A minibinder for a PTS EIIA type-1 domain

The surface this binder covers is a patch of methionine, valine, leucine and phenylalanine side chains, spread over several strands, their adjoining loops and a short helix, and bordered by acidic and amide groups. It belongs to a PTS EIIA type-1 domain-containing protein from Bacillota. All structures and binding effects described here are computed, and none is measured.

Target sequence: MFFFKKNKNLKAFLTGKLVSIDQVNDDVFSQKMMGDGIAIKPSDDKIYSPCDGTVEVVFEGSEHAIGIVMDNGVQVMIHCGLNTVNLTGICSSKVKKGDKVKAGQLIMTFDREKLKAGNYDDITMMVVLDQGNAKKITFVNDQDVVAKETDIAQII

Starting binder sequence: MENEKLIEQFSQFLSDFGMVRFILEAQKKQLKRIKSSNLSIEEKEKKLKASGIFISYAKDYFSENASEEERDLLKLAEELDEEVVKYLKKLQ

A model of the two together, with the target as the first chain:
Amino acid sequence: MFFFKKNKNLKAFLTGKLVSIDQVNDDVFSQKMMGDGIAIKPSDDKIYSPCDGTVEVVFEGSEHAIGIVMDNGVQVMIHCGLNTVNLTGICSSKVKKGDKVKAGQLIMTFDREKLKAGNYDDITMMVVLDQGNAKKITFVNDQDVVAKETDIAQII
Amino acid sequence: MENEKLIEQFSQFLSDFGMVRFILEAQKKQLKRIKSSNLSIEEKEKKLKASGIFISYAKDYFSENASEEERDLLKLAEELDEEVVKYLKKLQ
Repeated sequence: MFFFKKNKNLKAFLTGKLVSIDQVNDDVFSQKMMGDGIAIKPSDDKIYSPCDGTVEVVFEGSEHAIGIVMDNGVQVMIHCGLNTVNLTGICSSKVKKGDKVKAGQLIMTFDREKLKAGNYDDITMMVVLDQGNAKKITFVNDQDVVAKETDIAQII
Repeated sequence: MENEKLIEQFSQFLSDFGMVRFILEAQKKQLKRIKSSNLSIEEKEKKLKASGIFISYAKDYFSENASEEERDLLKLAEELDEEVVKYLKKLQ
């Protein structure tokens, strides 16, 4: 019996409706100025790591964005909501720089009710900032996804 | 593309130096990968024009707020901006 290298897939970081990143109402995301990705319109308030990796950064203050580096060099950023950078007490990181994480591990919670009350869009993005050693990364099409369970991207 | 709108949108990312460094270092790696890739000229231009916009706004943002940390980020952004602009001209 032999083993060969399997593709690493990225897991849904939220439960909700997955849409293409070009549908996000923010030009920096929709025009892929930081890279390709996808977005999830959330139906829950818990965000999970899409991958095994190391937390490289947690956005200070608001804690609405987390950067993760995988062992294969793939770098992702998870960004909760639009225009959330100046909001404190809404997003709460459960991890810090240097932490090792597993796919499906809780990394952030956010207060969906306060976001709705303030008329903020809670759409949450995953951007692939760098593909590392991967030859190709492909994203799934628009669909309903379940956090920790649904594959949202294939790394080849 | 309206500059004032983009400046406002970019300010959402540029207020945490750790996050900006994470993004710019990734874009540095991506530039090297794109330059050595088998992508068509059109596809290379599309990708580099998109990332070039982020790099350009980061450069302009930090040139006005030059602390020691900001100067380090400015240097990174300036180097990347020069390289992207130079390579885009080469593709033409």

The binder is a helical protein of 92 residues. Its helix 1 lies against target D26 to F29, helix 2 crosses the strands bearing target V57, M77 and L129, and helix 3 covers target M33 and M34. Target residues are always labelled as such, and all others are the binder's. The starting design serves as the current lead until a variant improves on it.

Step 1. The F13->I/M19->I/R33->Q variant is predicted to bind the target worse than the current lead. In helix 1, I13 no longer reaches target M34 and M77 as the phenyl ring does. In helix 2, I19 loses target A65, and Q33 gives up the salt bridge to target D130. Short, branched isoleucines plausibly fill this surface less well, although their effect cannot be separated from that of Q33.

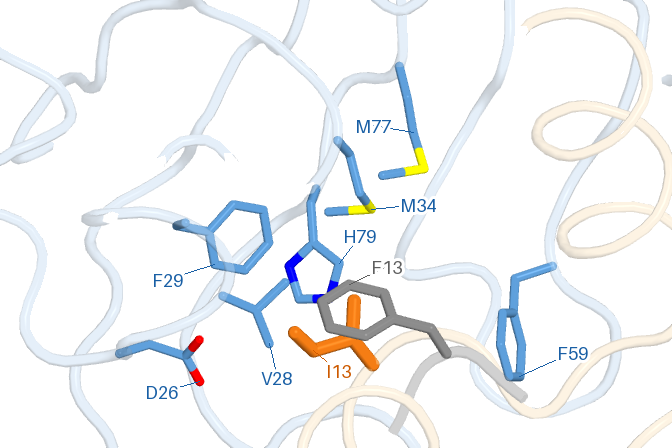
F13->I beside target F29, M34 and M77, with the old side chain in gray, the new one in orange and target residues in blue. Dashes in these pictures mark polar contacts in a single prediction; the description keeps to bonds found in a majority of the models.

Step 2. Variant F22->A/Q27->I/I53->V, modelled against the target, shows a loss in affinity. F22 in helix 2 spreads over target E56, V57, G67, V69, Q75 and L129, whereas alanine reaches only target V57. I27 cannot make the glutamine's hydrogen bond to the backbone of target M33, while V53 in helix 3 keeps its contact with that methionine. The missing ring is the likeliest cause, though it is not tested alone.

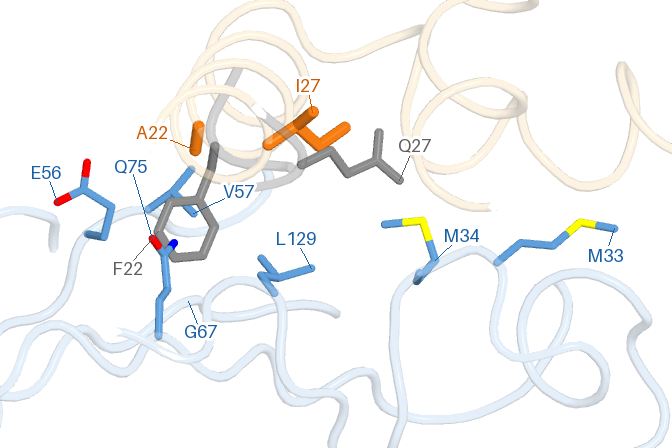
F22->A and Q27->I with target M33, V57, Q75 and L129.

Step 3. Judged against the current lead, the Q9->N/I53->V/F54->Y variant's predicted hold on the target is looser. N9 in helix 1, shorter by a methylene, still touches target D26 but loses the hydrogen bond to the backbone of target D27. In helix 3, Y54 keeps target M34 and lets go of target M33, which V53 still meets. Even conservative replacements can thus remove contacts that depend on an exact fit.

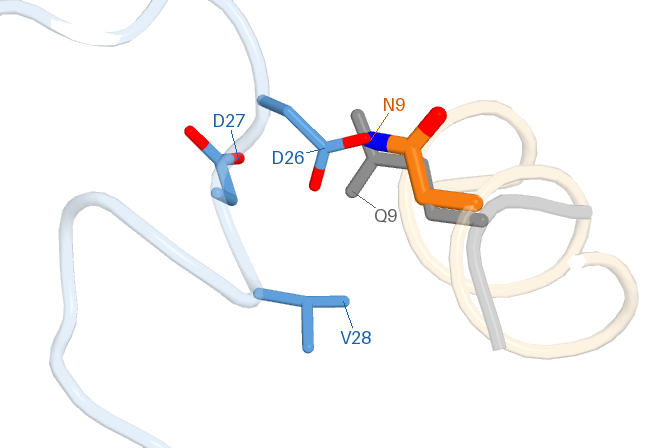
Q9->N next to target D26, D27 and V28.

Step 4. For Q30->L/R33->M/F54->A, the prediction is greatly reduced binding. M33 in the binder keeps neither the arginine's salt bridge to target D130 nor its contacts with target Q131 and G132. A54 loses target M34, and position 30 in helix 2 only grazes the surface before and after. Stripping contacts from two helices at once may account for the size of the loss.

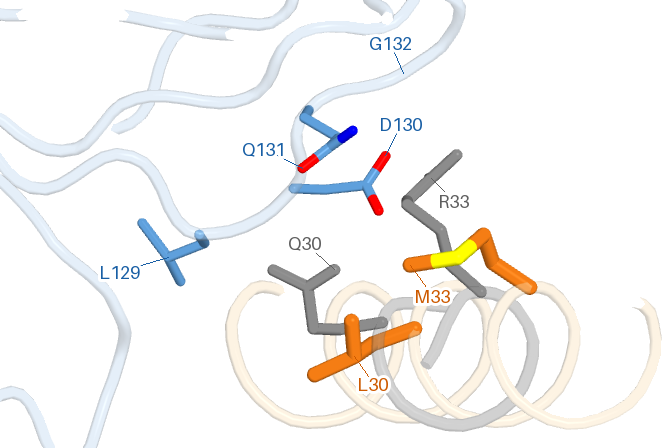
R33->M and Q30->L near target L129, D130, Q131 and G132.

Step 5. With Q9->R/R33->E/F54->L, computed binding comes out far weaker than for the current lead. R9 forms a salt bridge with target D26 but forfeits the hydrogen bond to the backbone of target D27, and nearby Q12 loses its own hydrogen bonds. L54 still touches target M33 and M34. E33 sets a carboxylate beside target D130, and this switch from attraction to repulsion probably contributes.

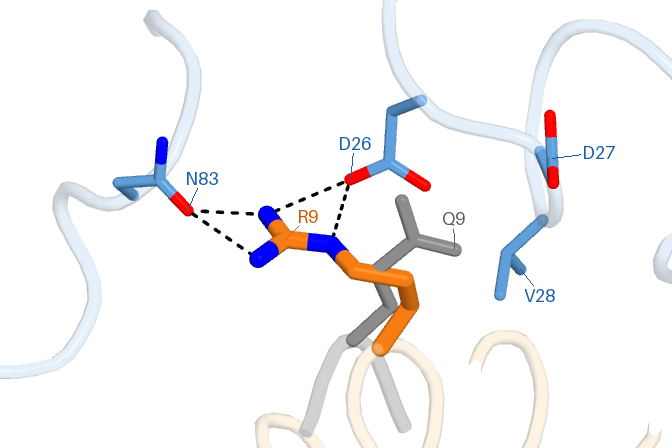
Q9->R among target D26, D27, V28 and N83.

Step 6. The Q12->V/M19->L/A26->N variant is predicted to bind the target much worse. V12 in helix 1 rests on target V85 but cannot replace the glutamine's hydrogen bonds to target D26 and the backbone of target N83. L19 loses target V57 and A65. In helix 2, N26 gains a hydrogen bond to target Q75 as K29 loses one, so the new bond looks like an exchange that does little to offset the losses.

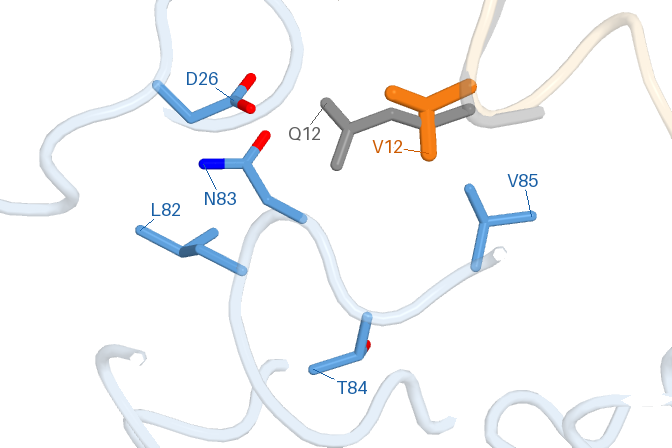
Q12->V beside target D26, N83 and V85.

Step 7. Variant Q9->M/I23->N/A26->G shows a large loss in predicted affinity. M9 lies against target D26 and V28 but has no amide to bond with the backbone of target D27. In helix 2, N23 loses target M34 and brings a polar group against target L129, which G26 now only brushes. Poorer nonpolar packing in the middle of the interface is a reasonable explanation for part of the drop.

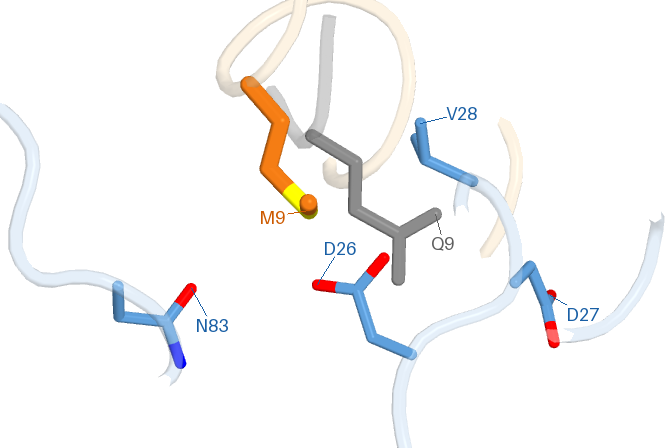
Q9->M with target D26, D27 and V28.

Step 8. Judged against the current lead, the F13->Y/R33->H/I53->T variant's modelled hold on the target is firmer. Y13 retains most of the ring's packing and adds a hydrogen bond to target D26, while Q12 loses its bond to that residue. H33 gives up the salt bridge but stays against target Q131, and Q30 gains hydrogen bonds to both the side chain and the backbone of target Q131. T53 still touches target M33. The new polar contacts may outweigh those lost, but no single replacement can be credited. All three are carried forward in the new current lead.

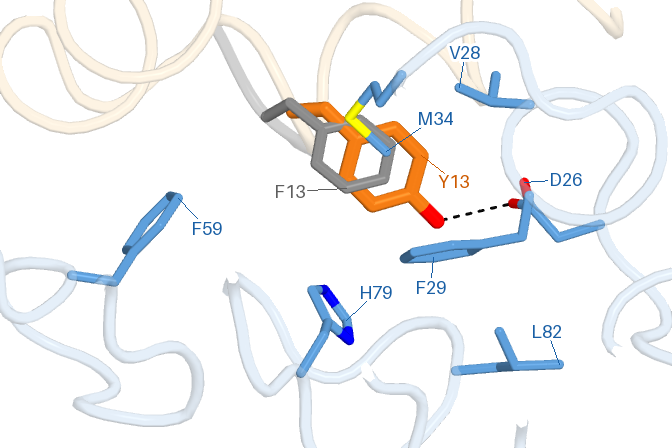
F13->Y among target D26, V28, F29, M34 and H79.

Step 9. For F10->V/E70->M/Y87->M, the prediction is essentially unchanged binding. V10 in helix 1 keeps target V28 and loses target M33, but L6 picks up that methionine, perhaps in compensation. Positions 70 and 87 in helix 4 make no lasting contact with the target in either form. The current lead is retained.

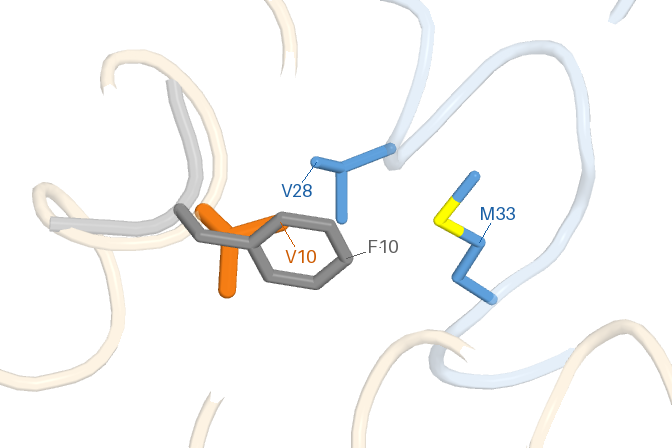
F10->V beside target V28 and M33.

Step 10. With F17->K/N38->D/K47->Y, computed binding comes out about equal to that of the current lead. These positions lie in helix 2, a loop and helix 3, respectively, and none engages the target steadily before or after. That presumably explains why substantial changes in charge and size matter so little. The replacements are not kept.

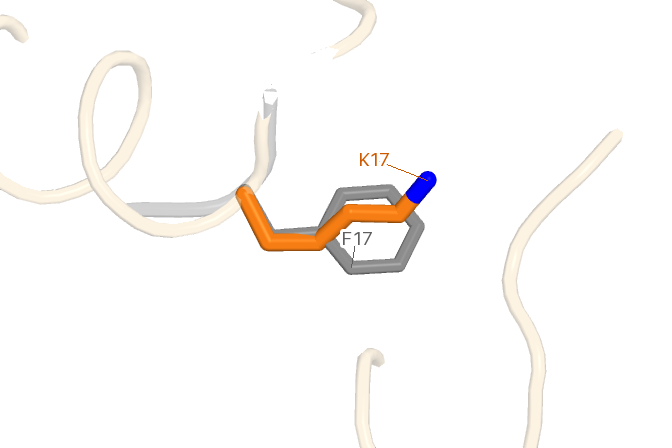
F17->K, with no target residue near enough to be drawn.

Step 11. The Q12->W/Y13->R/S15->D variant is expected to bind the target worse. W12 touches target V85 but lacks the hydrogen bond that Q12 makes to target N83. R13 forms a salt bridge with target D26 while losing target H79, and loop position 15 remains at the fringe of the interface. One reading is that the salt bridge does not repay the cost of placing a charge among target V28, F29 and M34.

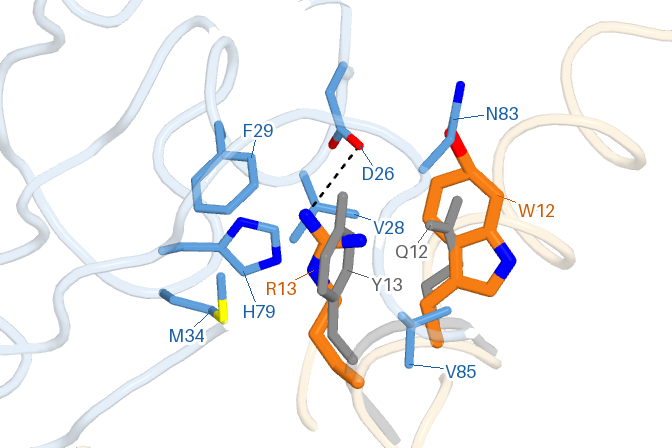
Y13->R and Q12->W with target D26, F29, H79, N83 and V85.

Step 12. Variant Y13->Q/D16->E/F22->M, modelled against the target, shows a large loss in affinity. Q13 makes hydrogen bonds to partners including target D26 and N83, but leaves target V28 and M34. In the loop after helix 1, E16 loses the hydrogen bond to the backbone of target E60 while staying near its negative charge. M22 misses target V57 and V69. Added polar contacts appear unable to make up for these combined losses, which include two aromatic rings.

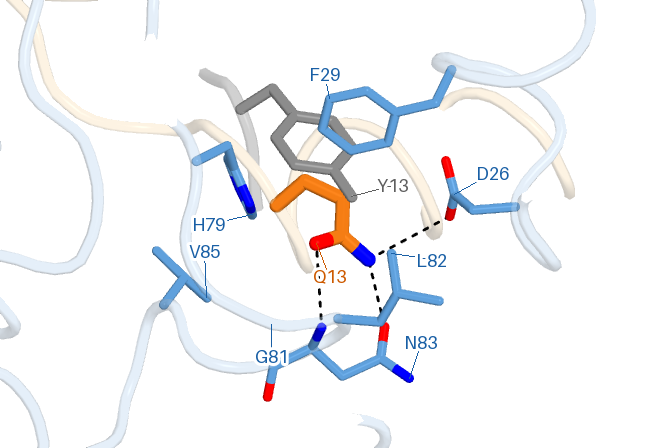
Y13->Q near target D26, F29, H79 and N83, with the old binder laid onto the new pose.

Step 13. Judged against the current lead, the F10->V/Y13->H/D72->P variant's predicted hold on the target is firmer. H13 rests its smaller ring on target F29 and M34, without the tyrosine's hydrogen bond to target D26. V10 again leaves target M33 to L6, F54 now reaches target V28, and position 72 in helix 4 stays out of contact. These contacts do not clearly explain the gain. Since F10->V also appears in the neutral step 9, the histidine is a candidate, but the proline or the combination could be responsible. This variant becomes the current lead.

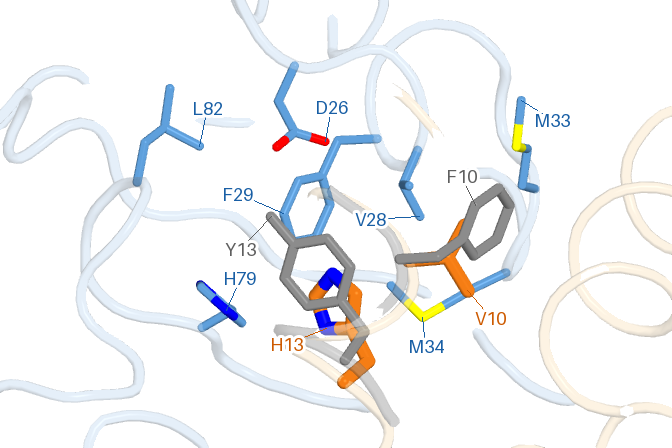
Y13->H and F10->V with target V28, F29, M33 and M34.

Step 14. For Q27->G/H33->R/V85->K, the prediction is no appreciable change in binding. R33 restores the salt bridge to target D130, while G27 loses the hydrogen bond to the backbone of target M33. Q30 shifts its hydrogen bonds from target Q131 to the backbones of target M34 and L129, and position 85 in helix 4 has no steady partner on the target. Gains and losses may cancel, and the current lead stands.

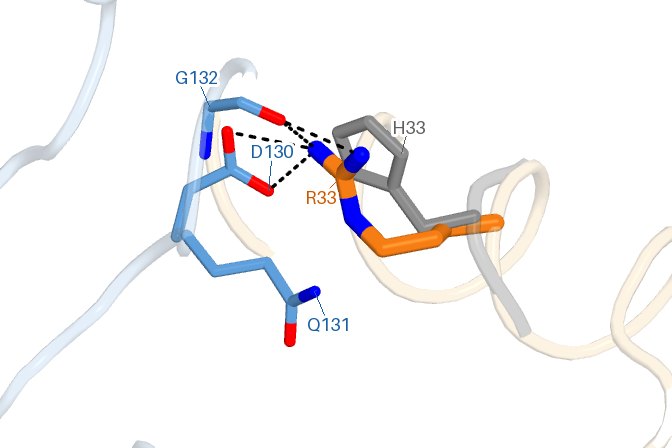
H33->R beside target D130, Q131 and G132.

Step 15. With D16->V/K29->E/H33->F, predicted binding comes out far weaker than for the current lead. The variant cannot be placed reliably on the target, so its contacts are unknown. In the current lead, D16 bonds to the backbone of target E60, K29 in helix 2 lies against target D130, and H33 meets target Q131. A valine side chain cannot make that bond, and glutamate would bring like charges together, but both explanations remain conjecture.

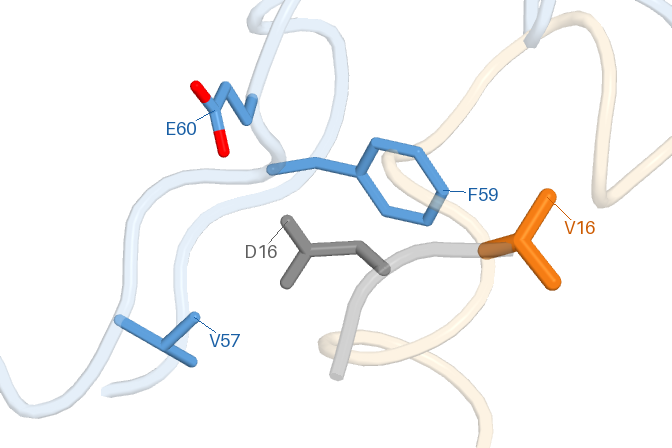
D16->V near target V57, F59 and E60, with the variant laid onto the earlier design's pose.

Step 16. The R21->K/I23->E/A50->M variant is predicted to bind the target worse. K21 in helix 2 avoids the arginine's close approach to the like charge of target K97, and M50 in helix 3 turns a glancing touch into packing on target Q31. E23, however, loses target L129 and puts a charged side chain against target M34. As in step 7, a polar residue seems ill suited to this nonpolar spot, although neither step isolates it.

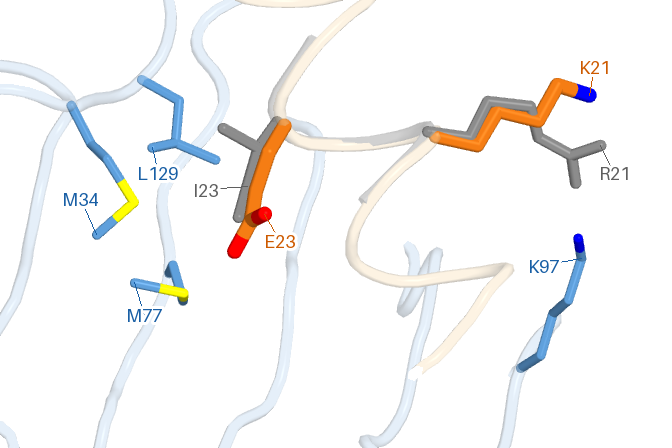
I23->E and R21->K with target M34, M77, K97 and L129.

The best design overall is the lead from step 13, which differs from the start by F10->V/F13->H/R33->H/I53->T/D72->P. It is predicted to bind better than the starting design, and its interface is modelled with confidence.

Final binder sequence: MENEKLIEQVSQHLSDFGMVRFILEAQKKQLKHIKSSNLSIEEKEKKLKASGTFISYAKDYFSENASEEERPLLKLAEELDEEVVKYLKKLQ

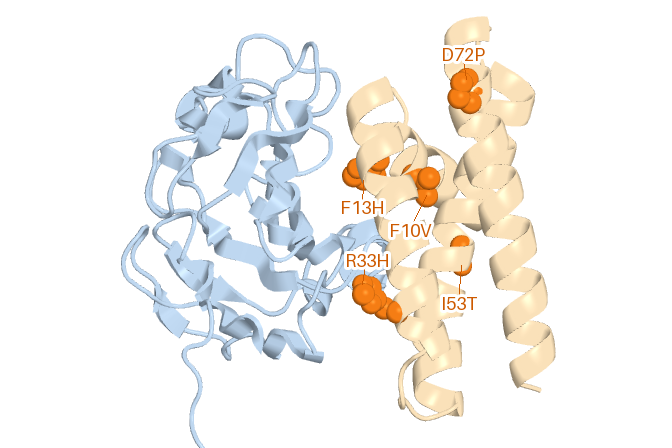
The whole final complex, with the target in pale blue, the binder in pale orange and the side chains that differ from the start as orange spheres.

What this target wants has to be inferred from replacements made in groups. The predictions favor a nonpolar center, with M19 over target V57, F59 and M77, the broad ring of F22 across the strands, I23 and A26 against target L129, and F54 over target M33 and M34. At position 13 they favor an aromatic ring against target F29 and M34: every lead has phenylalanine, tyrosine or histidine there, whereas isoleucine, arginine and glutamine appear only in variants predicted to be weaker.

Around that center, the predictions favor hydrogen-bonding side chains, notably Q9 to the backbone of target D27, Q12 to target N83, D16 to the backbone of target E60, and Q30 near target Q131. Position 33 accepts histidine or arginine, so its salt bridge appears optional, and positions 10 and 53 can be as small as valine and threonine. The predictions argue against shrinking the central side chains, making position 23 polar, placing acids at 29 or 33 beside target D130, and trading packing or backbone hydrogen bonds for a salt bridge to target D26.